# Nanobody designs against a Prevotellaceae helicase-associated domain-containing protein

Target sequence: MTQDERWMTKYNEVVEFIESNHRNPSKHRIEEHDMLNWLKANRKRMNAGELKPERVELFNRLLAMCEQHKHINQWK

Starting nanobody, numbered sequentially along the chain: QVQLVETGGGLVQAGGSLRLSCAASGRTSRLLNMAWFRQAPGTEREFVALIQFLGGAKYADSVKGRFVISRDNDKNMAYLQMNSLKSEDTAIYYCGASNSLSVRLALRAEFQDYWGQGTQVTVSS

All structures and outcomes here are computed predictions, and binding was never measured.

## Leu32Asp

Replacing the binder's Leu32, in CDR1, with aspartate was predicted to make essentially no difference. The leucine had rested against target Leu58 and Arg61. Aspartate formed a salt bridge with Arg61 instead, and binder Arg30 gained one with target Glu57. The new charge pairs may only have offset the lost hydrophobic contact. The starting design remained the incumbent.

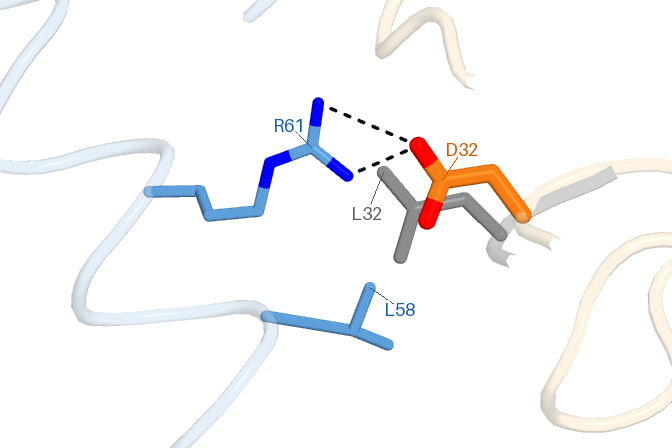
Leu32Asp beside target Leu58 and Arg61, with the old side chain gray, the new one orange and target residues blue. Throughout, dashed lines are the polar contacts of just the one model drawn; the text goes by what most predictions agree on, which may be fewer bonds.

## Leu101Arg

Leu101Arg, in CDR3, brought a predicted loss. Leucine had lain against target Val15, Arg61 and Met65, whereas the arginine design could not be placed reliably. A positive charge probably suited neither the hydrophobic patch nor the neighboring Arg61.

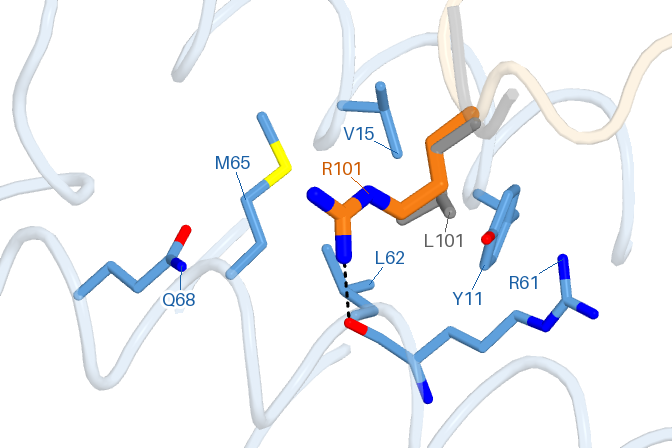
Leu101Arg with target Val15, Arg61, Met65 and their neighbors.

## Leu101Phe

Phenylalanine at the same binder position also gave a predicted loss. It preserved hydrophobic character, but no dependable binding geometry emerged. The rigid ring may have been harder than leucine to fit among target Val15, Arg61 and Met65.

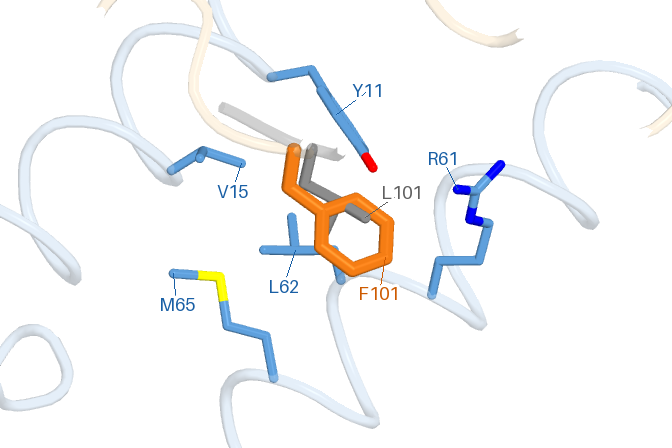
Leu101Phe among target Tyr11, Val15, Arg61, Leu62 and Met65.

## Leu54Val and Asn99Val

Together, Leu54Val in CDR2 and Asn99Val in CDR3 produced a predicted loss, with an uncertain complex. Leu54 had reached target Asp4, Trp7, Met8, Glu54 and Leu58, while Asn99 only grazed Arg61. Valine may have been too short to fill the leucine's site, although neither replacement was tested alone.

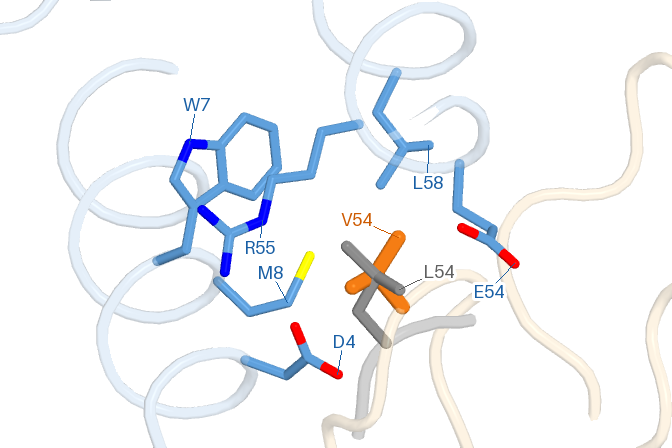
Leu54Val with target Asp4, Trp7, Met8, Glu54, Arg55 and Leu58.

## Phe53Pro and Leu101Phe

Combining Phe53Pro in CDR2 with Leu101Phe left the prediction about level. Proline touched target Leu58 where Phe53 had touched Glu54, and Phe101 kept the leucine's partners. Binder Leu31 gained contact with target Glu57 and Leu58, and Asn99 made a backbone hydrogen bond with Arg61, from which binder Arg30 and Leu32 withdrew. This rearrangement may have accommodated the ring that had fared poorly alone. The incumbent stood.

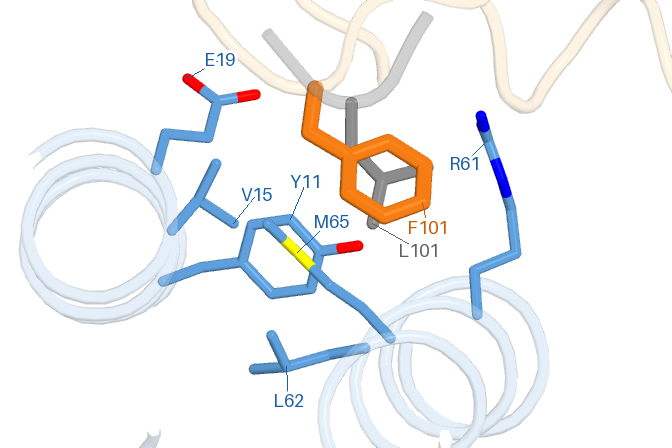
Leu101Phe with target Val15, Arg61, Met65 and surrounding residues.

## Gly55Arg

A predicted loss followed Gly55Arg in CDR2. Glycine had only brushed target Glu5 and Met8, and the arginine design had no trustworthy placement. Despite the nearby acid, the loop may have needed glycine's small size or backbone freedom.

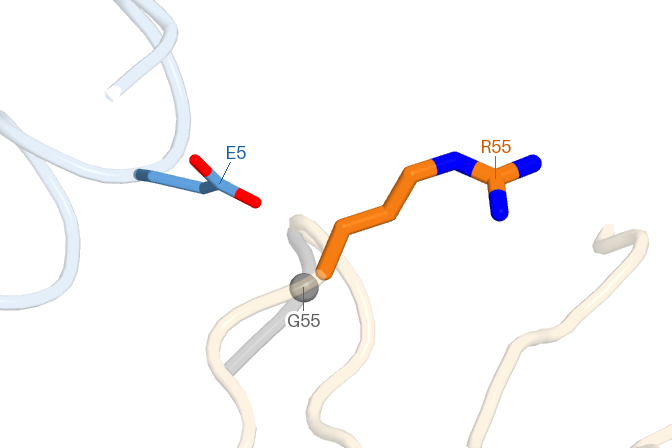
Gly55Arg near target Glu5.

## Leu32Ile and Asn99Glu

Leu32Ile with Asn99Glu delivered a large predicted gain and became the incumbent. Ile32 kept the contact with target Leu58 but, in this model, not with Arg61. Glu99 made a backbone hydrogen bond with Arg61, which asparagine had scarcely reached, and binder Arg30 gained one too. An acid near Arg61 was plausibly favorable, though no salt bridge appeared between them and the credit belonged to the pair of replacements.

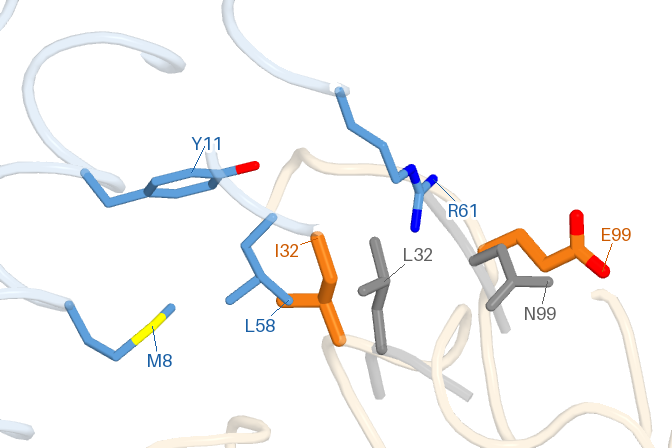
Leu32Ile and Asn99Glu with target Met8, Tyr11, Leu58 and Arg61.

## Val103Leu

Val103Leu, in CDR3, yielded a predicted gain and was carried forward. Valine had hardly reached target Asn12, while leucine settled against it. The extra length probably helped cover the edge of the site.

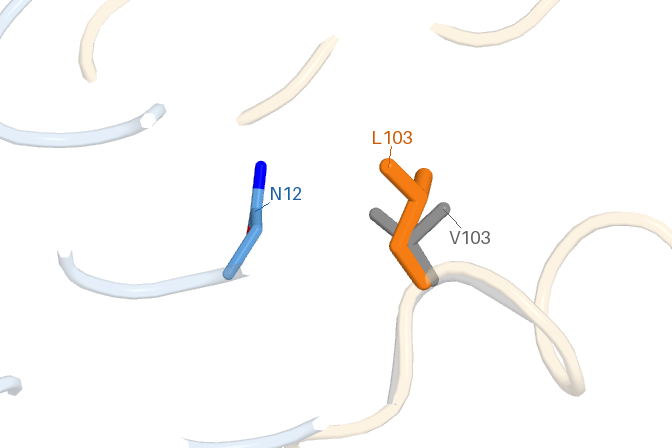
Val103Leu beside target Asn12.

## Gly55Lys

Lysine in place of binder Gly55 caused a large predicted loss. It made only marginal contact with target Glu5, formed no salt bridge and lost glycine's faint touch on Met8. These small differences did not explain the size of the loss, but again suggested that the loop depended on glycine.

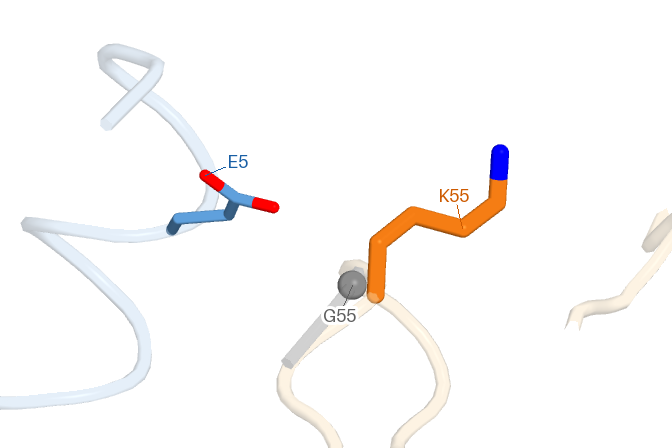
Gly55Lys near target Glu5.

## Gly56Val

Gly56Val, the next position in CDR2, gave a predicted gain and joined the incumbent. Glycine had just skimmed target Glu5, whereas valine nestled against Glu5 and Met8, and binder Leu54 picked up contact with Asp4. The added hydrophobic surface apparently outweighed the contacts lost between binder Phe53 and target Leu58, and between binder Leu103 and target Asn12.

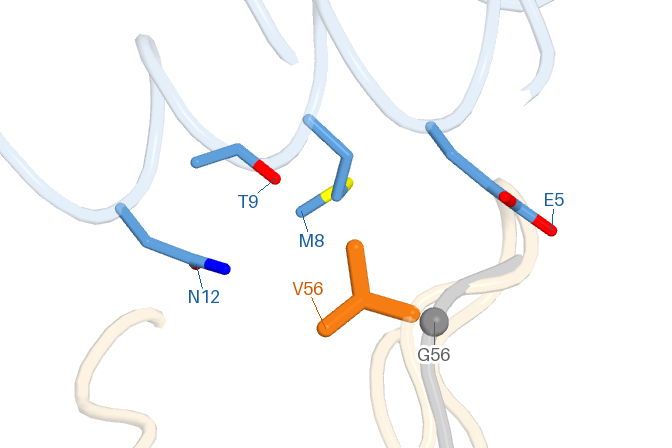
Gly56Val with target Glu5, Met8, Thr9 and Asn12.

## Leu54Arg

The predicted loss from Leu54Arg was large. The binder's leucine had sat among target Asp4, Trp7, Met8 and Leu58, and with arginine the complex could not be modelled confidently. Burying a charge in this mostly hydrophobic site was probably costly, even with acids at its rim.

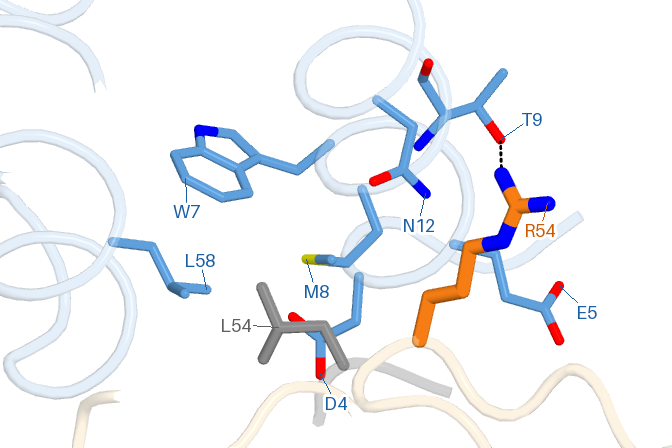
Leu54Arg with target Asp4, Trp7, Met8, Leu58 and nearby residues.

## Leu101Arg on the incumbent

Tried in the current background, Leu101Arg led to a large predicted loss. Arginine kept target Met65 but gave up Val15 and Arg61, and the backbone hydrogen bond between binder Glu99 and Arg61 disappeared. Binder Leu103 regained target Asn12, evidently too little to compensate. Poorer hydrophobic coverage and charge repulsion were likely causes.

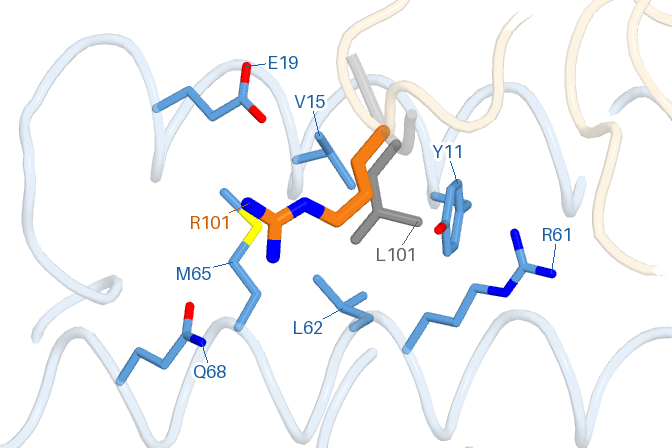
Leu101Arg with target Val15, Arg61, Met65 and the residues around them.

## Leu54Gln

Leu54Gln resulted in a large predicted loss. Glutamine still touched target Asp4, Trp7 and Met8 but missed Leu58, which binder Phe53 contacted instead. Since this side chain was neutral and of similar size, the site seemed to need hydrophobicity as well as bulk.

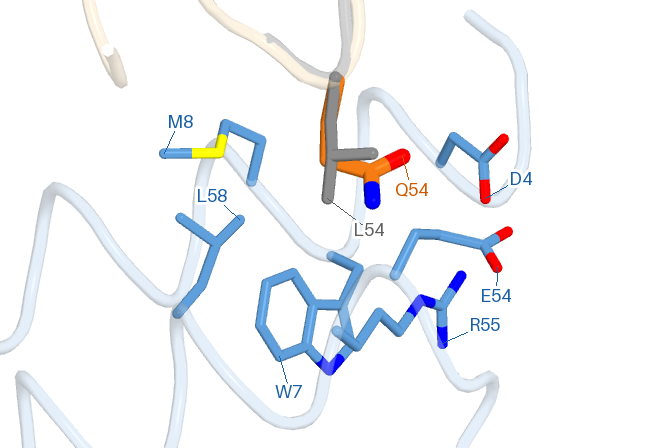
Leu54Gln with target Asp4, Trp7, Met8, Glu54, Arg55 and Leu58.

## Gln52Ile and Ser100Tyr

Pairing Gln52Ile in CDR2 with Ser100Tyr in CDR3 gave a large predicted loss and no reliable placement. Gln52 had leaned on target Met8 and hydrogen-bonded to Asn12, a bond isoleucine's side chain could not supply. Ser100 had been only just in reach of target Arg61, where tyrosine may have crowded the interface. Either could have been responsible.

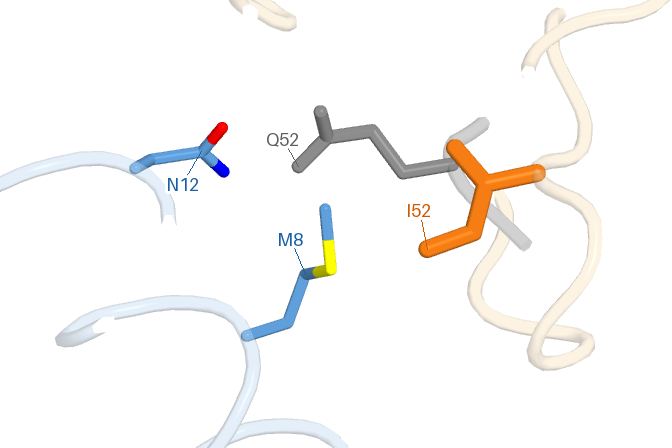
Gln52Ile beside target Met8 and Asn12.

## Gly55Ser and Ser102Asp

The design with Gly55Ser and the CDR3 replacement Ser102Asp showed a predicted loss. Ser55 made closer contact with target Glu5 than glycine had, but Asp102 traded a hydrogen bond to target Glu19 for an acid facing an acid. Binder Arg104 gained a hydrogen bond to target Ser20, while binder Arg30 lost a salt bridge the incumbent had with Glu57. Repulsion and the removal of glycine could both have contributed.

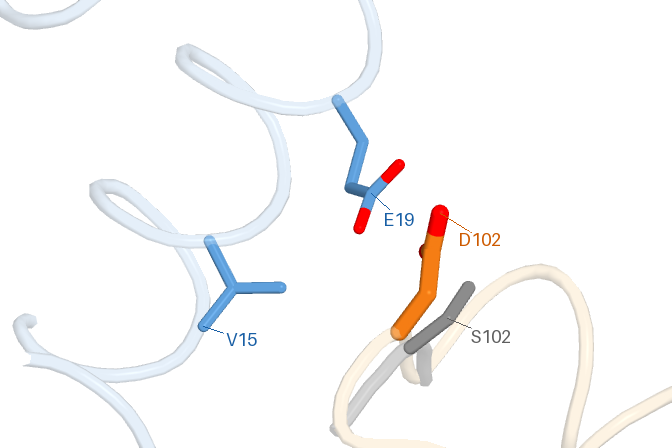
Ser102Asp with target Val15 and Glu19.

## Phe53Asn and Leu54Lys

Phe53Asn with Leu54Lys incurred a large predicted loss, leaving the binding geometry unresolved. The binder's Phe53 had lain against target Glu54, and its Leu54 against Asp4, Trp7, Met8 and Leu58. Making both polar probably stripped CDR2 of its hydrophobic anchor, consistent with the earlier results at position 54.

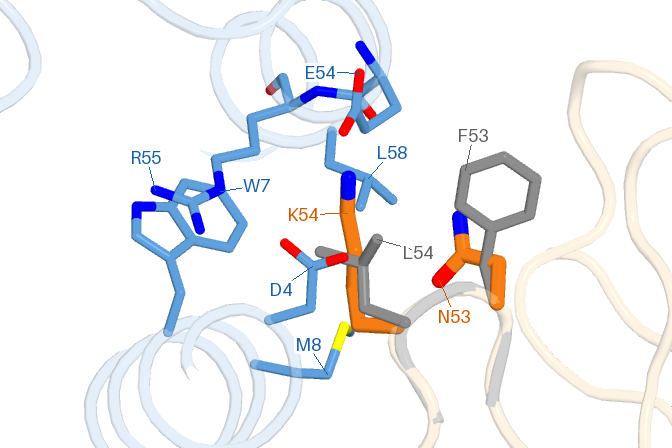
Phe53Asn and Leu54Lys laid onto the earlier design's pose, near target Trp7, Met8, Glu54 and Leu58.

## Ile32Met and Leu103Ser

Ile32Met and Leu103Ser together registered a predicted loss. The incumbent's Ile32 touched target Leu58 and Arg61, whereas methionine left Arg61 and reached Met8 and Tyr11 alongside Leu58. Ser103, like the leucine by this stage, was only marginally in contact with target Asn12. The contacts offered no clear explanation, and broader reach at position 32 did not secure a gain.

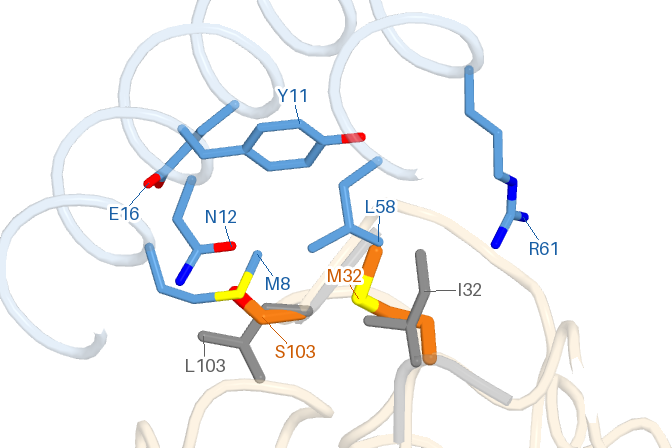
Ile32Met and Leu103Ser with target Met8, Tyr11, Asn12, Glu16, Leu58 and Arg61.

## Leu101Trp and Ser102Leu

A large predicted loss came from Leu101Trp with Ser102Leu. Tryptophan added target Leu62 to the leucine's partners, while Leu102 lay against target Glu16 and Glu19 without serine's hydrogen bond. Binder Arg30 lost its salt bridge to target Glu57 and its backbone hydrogen bond and packing with Arg61. The added bulk may have displaced CDR1, and a hydrophobic side chain probably suited the acids poorly.

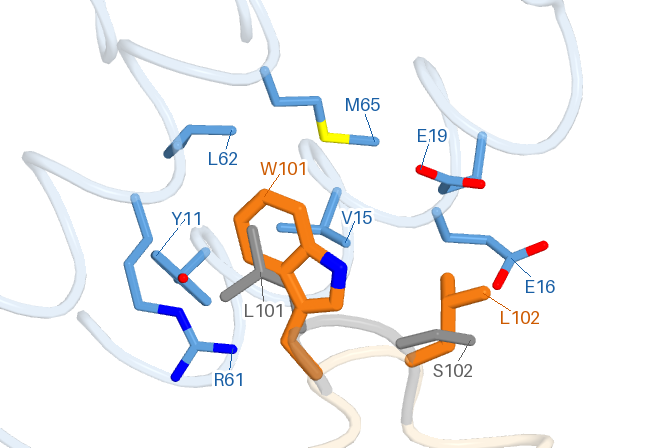
Leu101Trp and Ser102Leu with target Val15, Glu16, Glu19, Arg61, Leu62 and Met65.

## The final design

The best design carried Leu32Ile, Gly56Val, Asn99Glu and Val103Leu. It showed a large predicted gain over the start, with a confidently modelled interface.

Final sequence: QVQLVETGGGLVQAGGSLRLSCAASGRTSRLINMAWFRQAPGTEREFVALIQFLGVAKYADSVKGRFVISRDNDKNMAYLQMNSLKSEDTAIYYCGASESLSLRLALRAEFQDYWGQGTQVTVSS

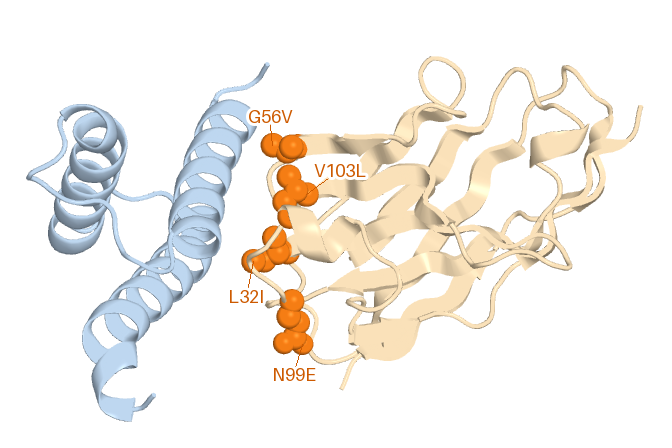
The final complex, with the target pale blue, the binder pale orange and side chains differing from the start as orange spheres.

## What this target wants from a binder

The predictions favored two leucine anchors on the target's helices: binder position 54 against Trp7, Met8 and Leu58, and position 101 against Val15, Arg61 and Met65. Every design replacing Leu54 lost ground. At 101, arginine was disfavored and aromatic rings brought no gain.

Around these anchors, the models favored moderate hydrophobic side chains: valine at 56 against target Glu5 and Met8, leucine at 103 despite its inconsistent contact, and isoleucine at 32, supported only jointly with glutamate at 99. Binder Glu99 and Arg30 made backbone hydrogen bonds with target Arg61, and Arg30 also paired with Glu57. Binder Gln52 and Ser102 supplied hydrogen bonds to target Asn12 and Glu19 and appeared worth keeping, though neither was replaced alone.

The predictions argued for retaining Gly55, and against polar residues at 54, positive charges at 54, 55 or 101, and probably an acid or bulky hydrophobe at 102.